# Refining a minibinder against a ClbS/DfsB family protein

The starting design is a 66-residue, three-helix minibinder against a ClbS/DfsB family four-helix bundle protein from Chloroflexota.

Target: MPRVTNKQQLLDDASLSLSKLNTFLETLTSQEWEMEGIVGEWSVKDVLAHLAEWHQMVLGWYQAGLRGETPSVPAPGYTWRTLPDLNQSIYEKHHQRPLQEIRNWFLTSDQECITTVKSISEEDLFIRGLYPWMNNNALAAYFSANLSSHYTWALKEIKRGINQKRKNKLK

Starting design: GSINFEDVLDAAQILMMGSPIVDEKQLYEFAERAWRMFNEDDDDGVDPEDLREFMKYFKKKLEEEE

Computed backbone of the complex, before any changes:
Amino acid sequence: MPRVTNKQQLLDDASLSLSKLNTFLETLTSQEWEMEGIVGEWSVKDVLAHLAEWHQMVLGWYQAGLRGETPSVPAPGYTWRTLPDLNQSIYEKHHQRPLQEIRNWFLTSDQECITTVKSISEEDLFIRGLYPWMNNNALAAYFSANLSSHYTWALKEIKRGINQKRKNKLK
Amino acid sequence: GSINFEDVLDAAQILMMGSPIVDEKQLYEFAERAWRMFNEDDDDGVDPEDLREFMKYFKKKLEEEE
Repeated sequence: MPRVTNKQQLLDDASLSLSKLNTFLETLTSQEWEMEGIVGEWSVKDVLAHLAEWHQMVLGWYQAGLRGETPSVPAPGYTWRTLPDLNQSIYEKHHQRPLQEIRNWFLTSDQECITTVKSISEEDLFIRGLYPWMNNNALAAYFSANLSSHYTWALKEIKRGINQKRKNKLK
Repeated sequence: GSINFEDVLDAAQILMMGSPIVDEKQLYEFAERAWRMFNEDDDDGVDPEDLREFMKYFKKKLEEEE
């Protein structure tokens, strides 16, 4: 569960978790980046595209709230019950995109989330239910989930999958 | 007990955001995990009947989203 209690902690956690993820990613060969079956059916590239799409989704929800609009959460035509279908559609949408395009997109989308969090007042970041789409959650929870929490999950799963593939090749 | 099921549901949704859900079984796994997180601090273990009642509530909430 997110335990973030202030904006600086949210930003520090995001920075640290991203740094740990990037440190491991820098050890990958180009072959390893696109090898399928690293996290379920996904390659490392697919995981980054997944992270970047969720960045865009949370930014979109926030921006809709600023305009006085109520977005469809998690996405138009999807509910939390159909989250697996949404994630499958995200995978299919981006799977064929070039690796360098996806890596650049992930970098940019992370920075956009960070910039956005910095622009939100401390008060607004922690008000529960600031916008109707948030139920009884704070903006900090949504951003933390899609930054530090997501990066921590990604590192754990990528590392597990890559290490297993590397072990199988070292005979 | 006096556990607020909506608070546990909210926590489960946040856990889902922190890890991709690739099948329906994982939805229930995250719901159960969130329930255990809220209740592990209150006693030495999880009351099976209370967990069962929460999972009924969670299933009902998912059906209402259809």

All structures and outcomes here are computed predictions, with no binding measured. Residues belong to the binder unless labelled as the target's.

Helix 1 lies along the target, setting I14 against target N137 and A141, and M17 against target W54 and W61. The following loop meets target W42, H50, L83, P84 and W153. Near the binder's C terminus, L62, E65 and E66 cover target W80 and R81.

Each design is made from, and compared with, the best so far, called the parent.

## 1. M17Q, G18A

With M17Q and G18A, the design ranks lower, and the parent stays. In helix 1, M17 rests on target W54 and W61, while G18 grazes target A145 and H150. The variant has no reliable placement. A polar amide may suit the tryptophans less than methionine does, though the two changes cannot be separated.

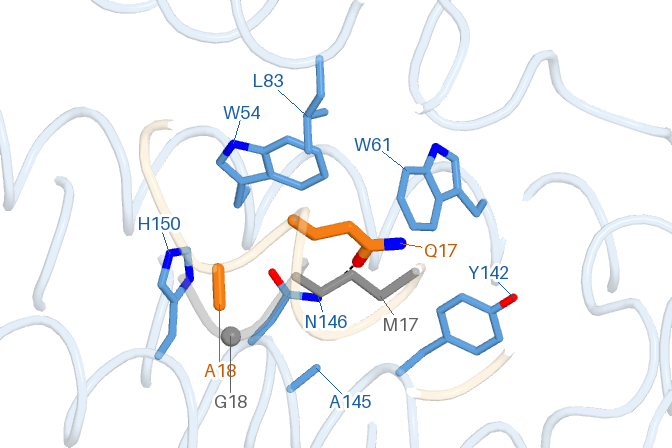
M17Q and G18A near target W54, W61 and A145, with old side chains gray, new ones orange and target residues blue. Dashes in these pictures mark polar contacts in a single prediction; some don't hold up in repeat predictions, and the text doesn't count them.

## 2. G18Y, F38I

Combining G18Y with F38I ranks far lower, and both are dropped. No trustworthy pose emerges. Tyrosine may be too large for the space glycine leaves beside target A145 and H150. F38, in helix 2, has no lasting target contact, so its replacement might act through the binder's fold.

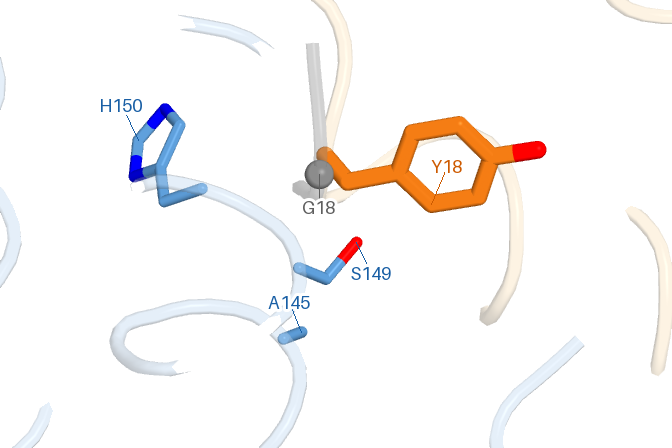
G18Y, laid onto the parent's pose, near target A145, S149 and H150.

## 3. I14N, I21M, D23L

The design carrying I14N, I21M and D23L is predicted to bind worse and is set aside. Its placement is uncertain. Asparagine puts a polar group where I14 offers hydrocarbon to target A141, a plausible cost. The two loop changes, both near target P84, could also contribute.

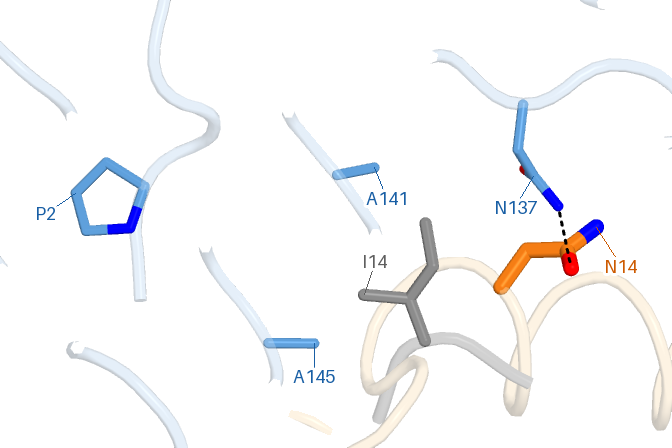
I14N beside target N137, A141 and A145.

## 4. D10I, L27F, F38L, E65Q

Together, D10I, L27F, F38L and E65Q rank lower, leaving the parent in place. There, D10 meets target N137, E65 meets target W80, and L27 skims target W80 and R81. The changes remove two negative charges and reshape helix 2, but without a dependable pose the cause is unresolved.

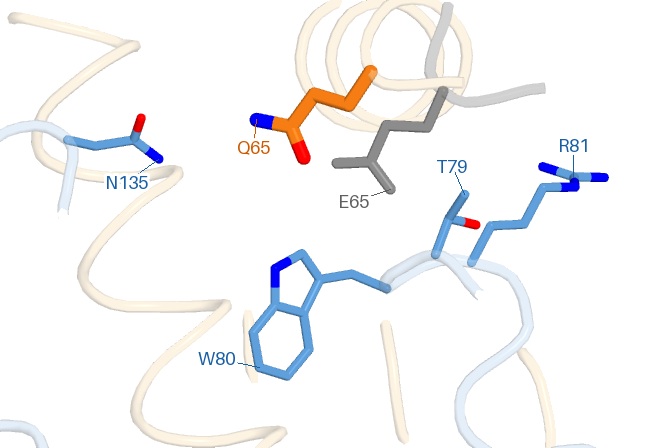
E65Q, laid onto the parent's pose, near target T79, W80 and R81.

## 5. I21V, E65I, E66D

Predicted binding worsens with I21V, E65I and E66D, so none is kept. The variant cannot be placed with confidence. Shorter side chains at 21 and 66 may reach less well toward target L83 and R81, respectively, while E65I removes a charge beside target W80.

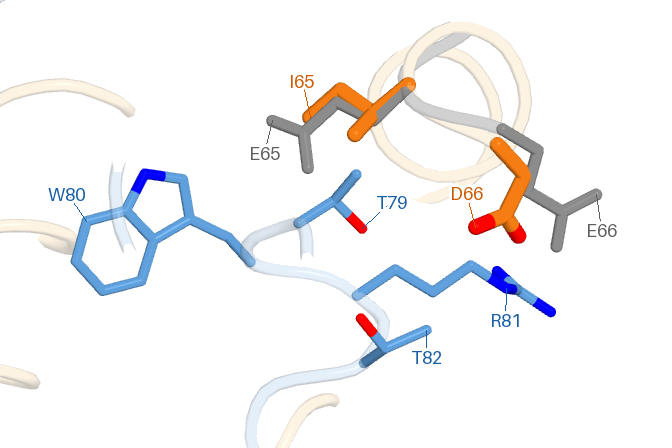
E65I and E66D, overlaid on the parent's pose, near target W80 and R81.

## 6. Q13K, G18A, S19Y, E66Q

With Q13K, G18A, S19Y and E66Q, the design ranks far higher and becomes the parent. Where glycine made only glancing contact, A18 now sits against target A145 and S149. Its methyl group plausibly fills a small gap, and alanine also favors a helix. Y19 keeps serine's partner, target W153, but offers it a broad aromatic surface.

K13 still lies on target W80, while Q66 leaves target R81 and brushes target T79 and T82. The unchanged D10 gains hydrogen bonds with target N137 and the backbone of target N136. No single change can take the credit, and G18A was not enough alongside M17Q in design 1.

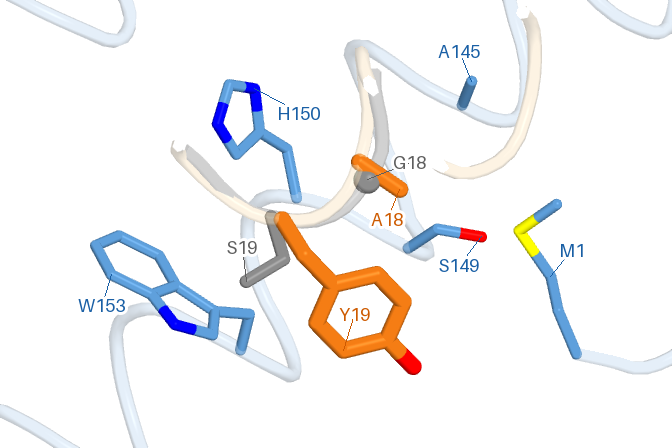
G18A and S19Y with target A145, S149 and W153.

## 7. A12V, P20G, V22I

Adding A12V, P20G and V22I gives a design predicted to bind better, and all three carry forward. The larger I22 settles against target W42, which valine only grazed. G20 gives up proline's close contacts with target W42, H50 and W153, but its flexibility may let the loop adjust. Position 12 stays off the interface.

I21 also loses its packing against target P84, and D10 its hydrogen bond to target N136, so the contacts explain the gain only partly.

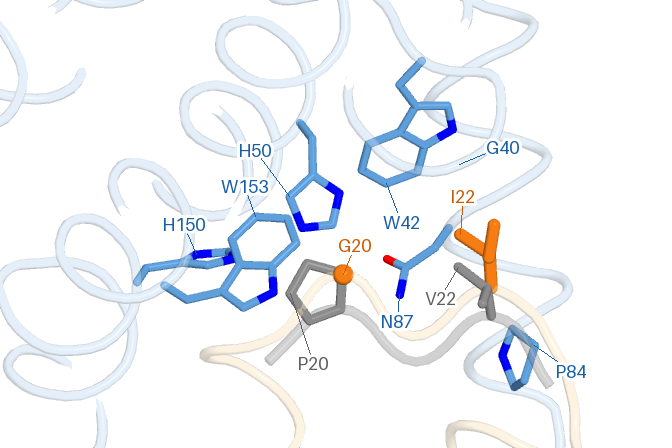
P20G and V22I among target W42, H50, P84 and W153.

## 8. M17L, A18Q, G20W

M17L, A18Q and G20W send the design far lower in rank and are discarded. In the parent, M17 nestles among target W54, W61, W80 and Y142, and its backbone hydrogen-bonds to target H150. The variant finds no convincing pose. Branched leucine may fit this aromatic pocket poorly, or the added bulk at 18 and 20 may crowd the target.

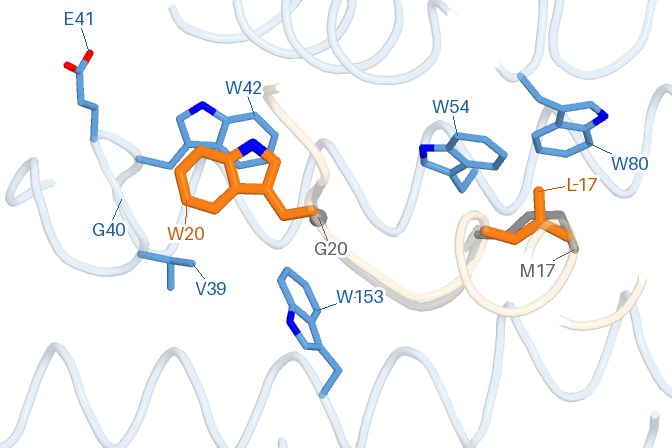
M17L and G20W near target W42, W54, W80 and W153.

## 9. M17Q, Y57L

The pair M17Q and Y57L is predicted to bind far worse, and the parent stands. The new pose is unreliable. Y57, in helix 3, makes no consistent target contact, which points toward the cost of burying glutamine's amide among aromatic rings. An effect of Y57L on the fold remains possible.

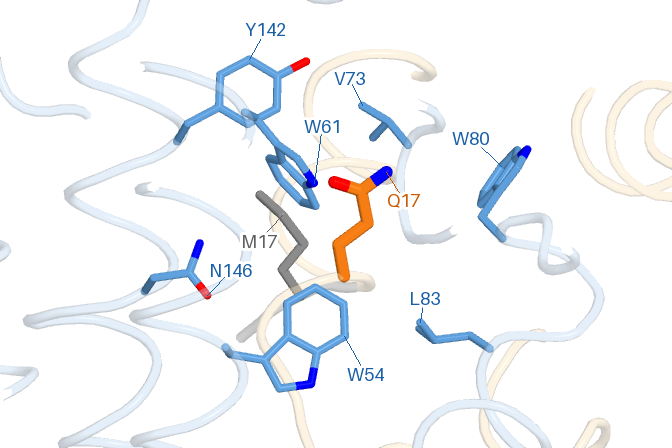
M17Q with target W54, W61, W80 and Y142.

## 10. M17I, Y19L, I22V

A design with M17I, Y19L and I22V ranks far lower and is not kept. The binder shifts, yet I17 retains methionine's partners and adds target A145. The visible losses lie elsewhere: L19 only skims target W153, V22 leaves target W42, and L15 no longer rests on target M1. This suggests that the loop's tryptophan contacts matter, although isoleucine's branching could contribute to the shift.

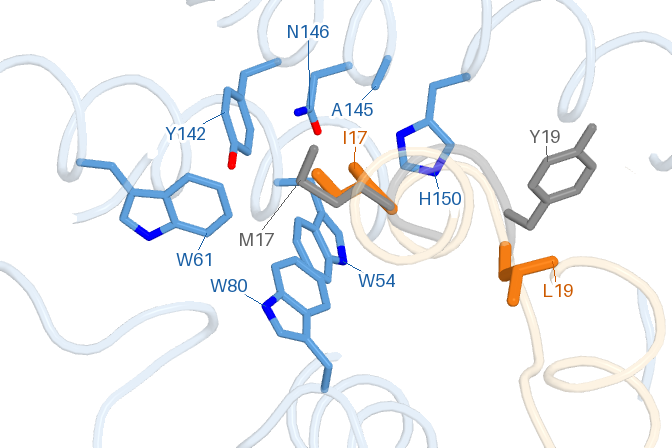
M17I and Y19L near target W54, W61, Y142 and H150.

## 11. M17I, E65Y, Q66R

Predicted binding is far worse with M17I, E65Y and Q66R, so the parent remains. Its E65 lies against target T79 and W80 and hydrogen-bonds to the latter's backbone, a role tyrosine may fill poorly. The aromatic pocket's occupant changes too, and no credible pose is available to distinguish these effects.

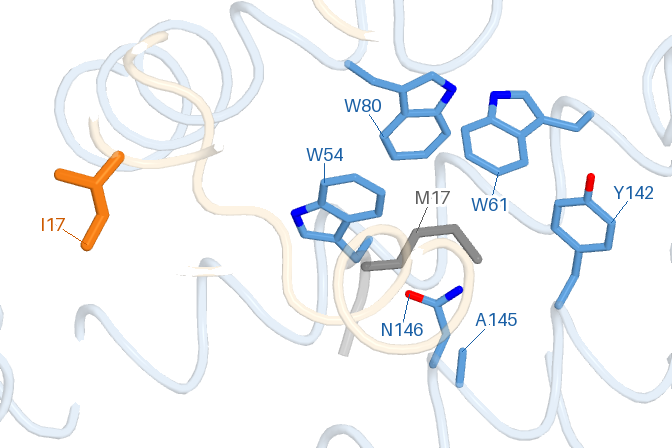
M17I, laid onto the parent's pose, among target W54, W61, W80 and Y142.

## 12. L15I, A18E, E24N, L27Q

The combination of L15I, A18E, E24N and L27Q ranks far lower and is dropped. Its position on the target is uncertain. Glutamate brings charge and bulk where A18 fits against target S149, which may be costly. L15I and L27Q could also disturb packing against target M1 and R81, respectively.

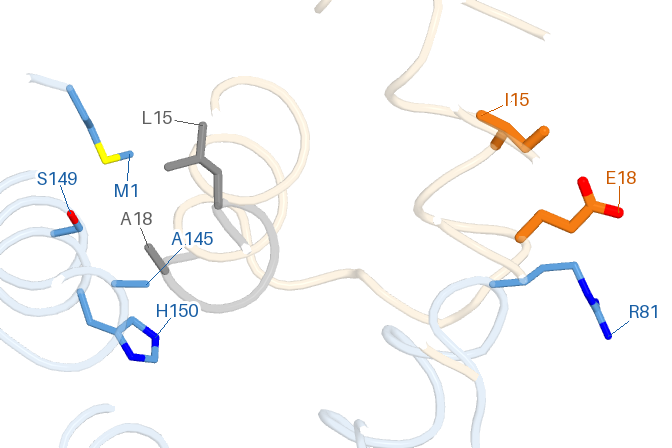
A18E and L15I, overlaid on the parent's pose, near target M1, A145 and S149.

## 13. I14V, M17Q, Y19P, D23T

With I14V, M17Q, Y19P and D23T, the design is predicted to bind far worse, and the parent is retained. No clear pose results. Glutamine again replaces the pocket's methionine, while proline removes the aromatic ring beside target W153 and constrains the loop. Both are likely suspects, though neither is isolated.

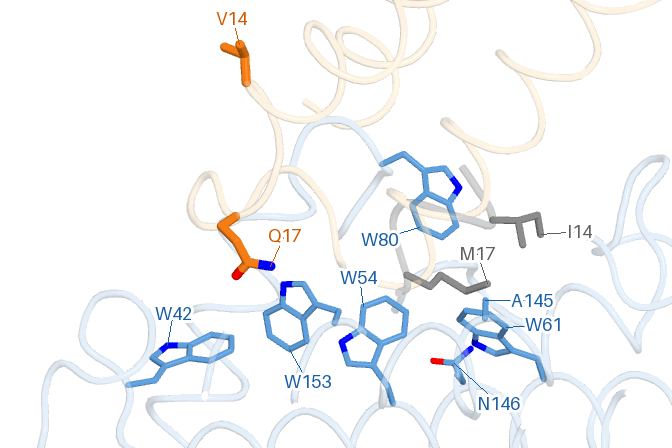
M17Q and I14V, laid onto the parent's pose, near target W54, W61 and A145.

## 14. I14V, L15A

I14V and L15A together rank higher, making this design the parent. V14 keeps isoleucine's contacts with target N137, A141 and Y142, so a smaller nonpolar group appears sufficient. A15 largely lets go of target M1, while L27 gains contact with target L83. Trimming helix 1 may let the binder seat better, but either change could be responsible.

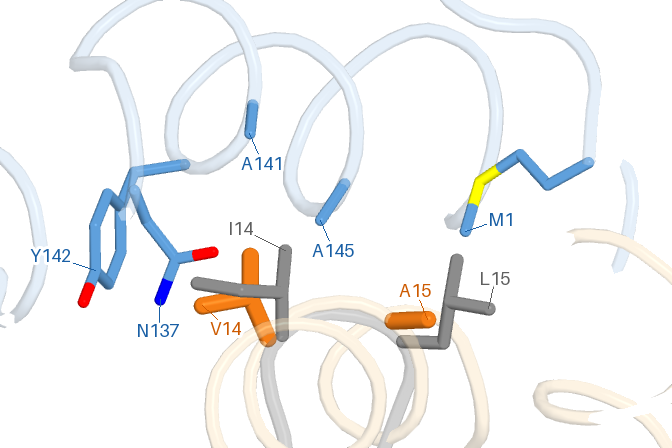
I14V and L15A beside target M1, N137, A141 and Y142.

## 15. D7R, I22L, L62K, E65L

The design bearing D7R, I22L, L62K and E65L ranks far lower and is set aside. It has no dependable placement. In the parent, E65 hydrogen-bonds to target T79 and the backbone of target W80 and R81, which leucine's side chain cannot do. L62K adds positive charge near target R81, and I22L may alter the fit against target W42.

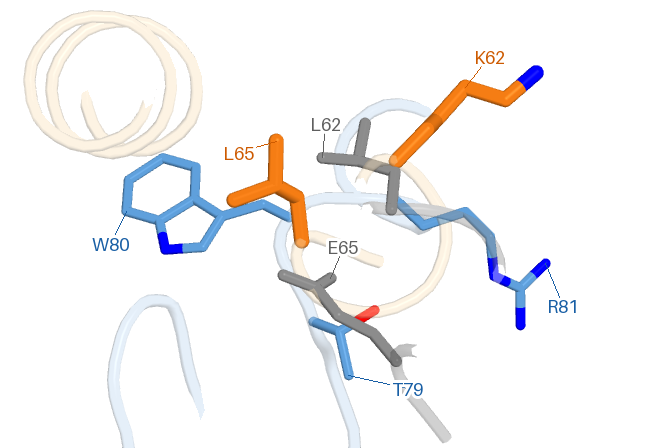
E65L and L62K, overlaid on the parent's pose, near target T79, W80 and R81.

## 16. M37G, L62W, Q66K

M37G, L62W and Q66K make predicted binding far worse, and none carries forward. W62 still covers target W80 and R81 and adds a backbone hydrogen bond to the latter. However, L27 loses its packing against target R81 and L83, and E65 its hydrogen bond to target W80, perhaps displaced by the larger ring. G37 loses contact with target M1 and may weaken helix 2.

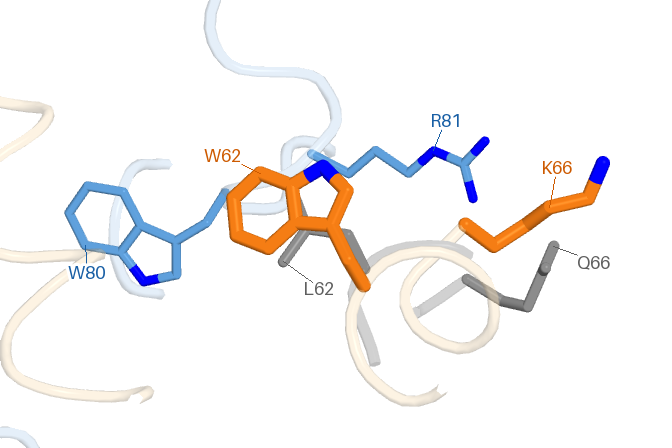
L62W and Q66K beside target W80 and R81.

## 17. L62K, Q66F

With L62K and Q66F, the design ranks far lower, so the parent stays. F66 lies against target W80 and R81 and forms a backbone hydrogen bond with the former. K62, however, gives up leucine's packing there and hardly reaches target R81, possibly through charge repulsion. The distant loop also rearranges: despite some new contacts, I21 parts from target L83 and N87, and I22 from target W42. These losses apparently outweigh the gains.

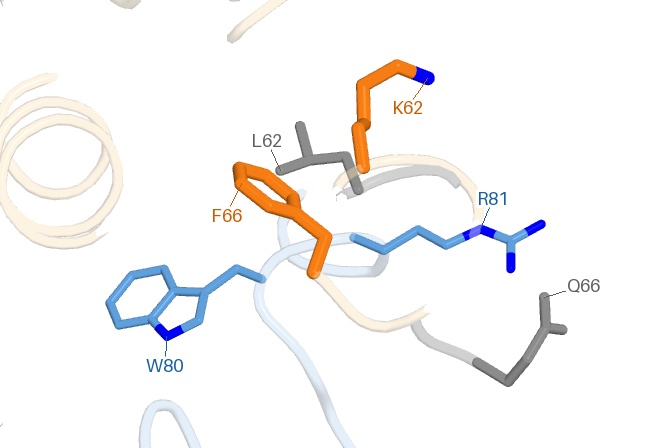
Q66F and L62K near target W80 and R81, with the parent laid onto the new pose.

## What this target wants

Design 14 is the best overall, ranking far higher than the start with a confidently predicted interface. It combines the changes from designs 6, 7 and 14.

Final design: GSINFEDVLDAVKVAMMAYGIIDEKQLYEFAERAWRMFNEDDDDGVDPEDLREFMKYFKKKLEEEQ

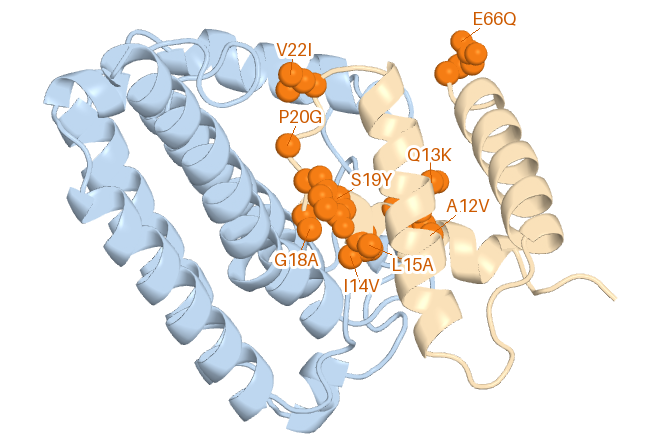
The final complex, with the target pale blue, the binder pale orange and side chains that differ from the start as orange spheres.

Because changes always came in groups, preferences at single positions are inferences. In helix 1, the predictions favor flexible, nonpolar methionine at 17, among target W54, W61, W80 and Y142; every design replacing it ranks lower. Around it they favor compact side chains: valine at 14 and alanine at 15 and 18.

In the loop, they favor an aromatic ring at 19 against target W153, glycine at 20, and isoleucines at 21 and 22 against target L83 and W42, respectively. Near the C terminus, they favor leucine at 62 and a hydrogen-bonding glutamate at 65, which together hold target T79, W80 and R81.

The predictions disfavor polar or branched residues at 17, bulk or charge at 18, lysine or tryptophan at 62, and loss of the carboxylate at 65.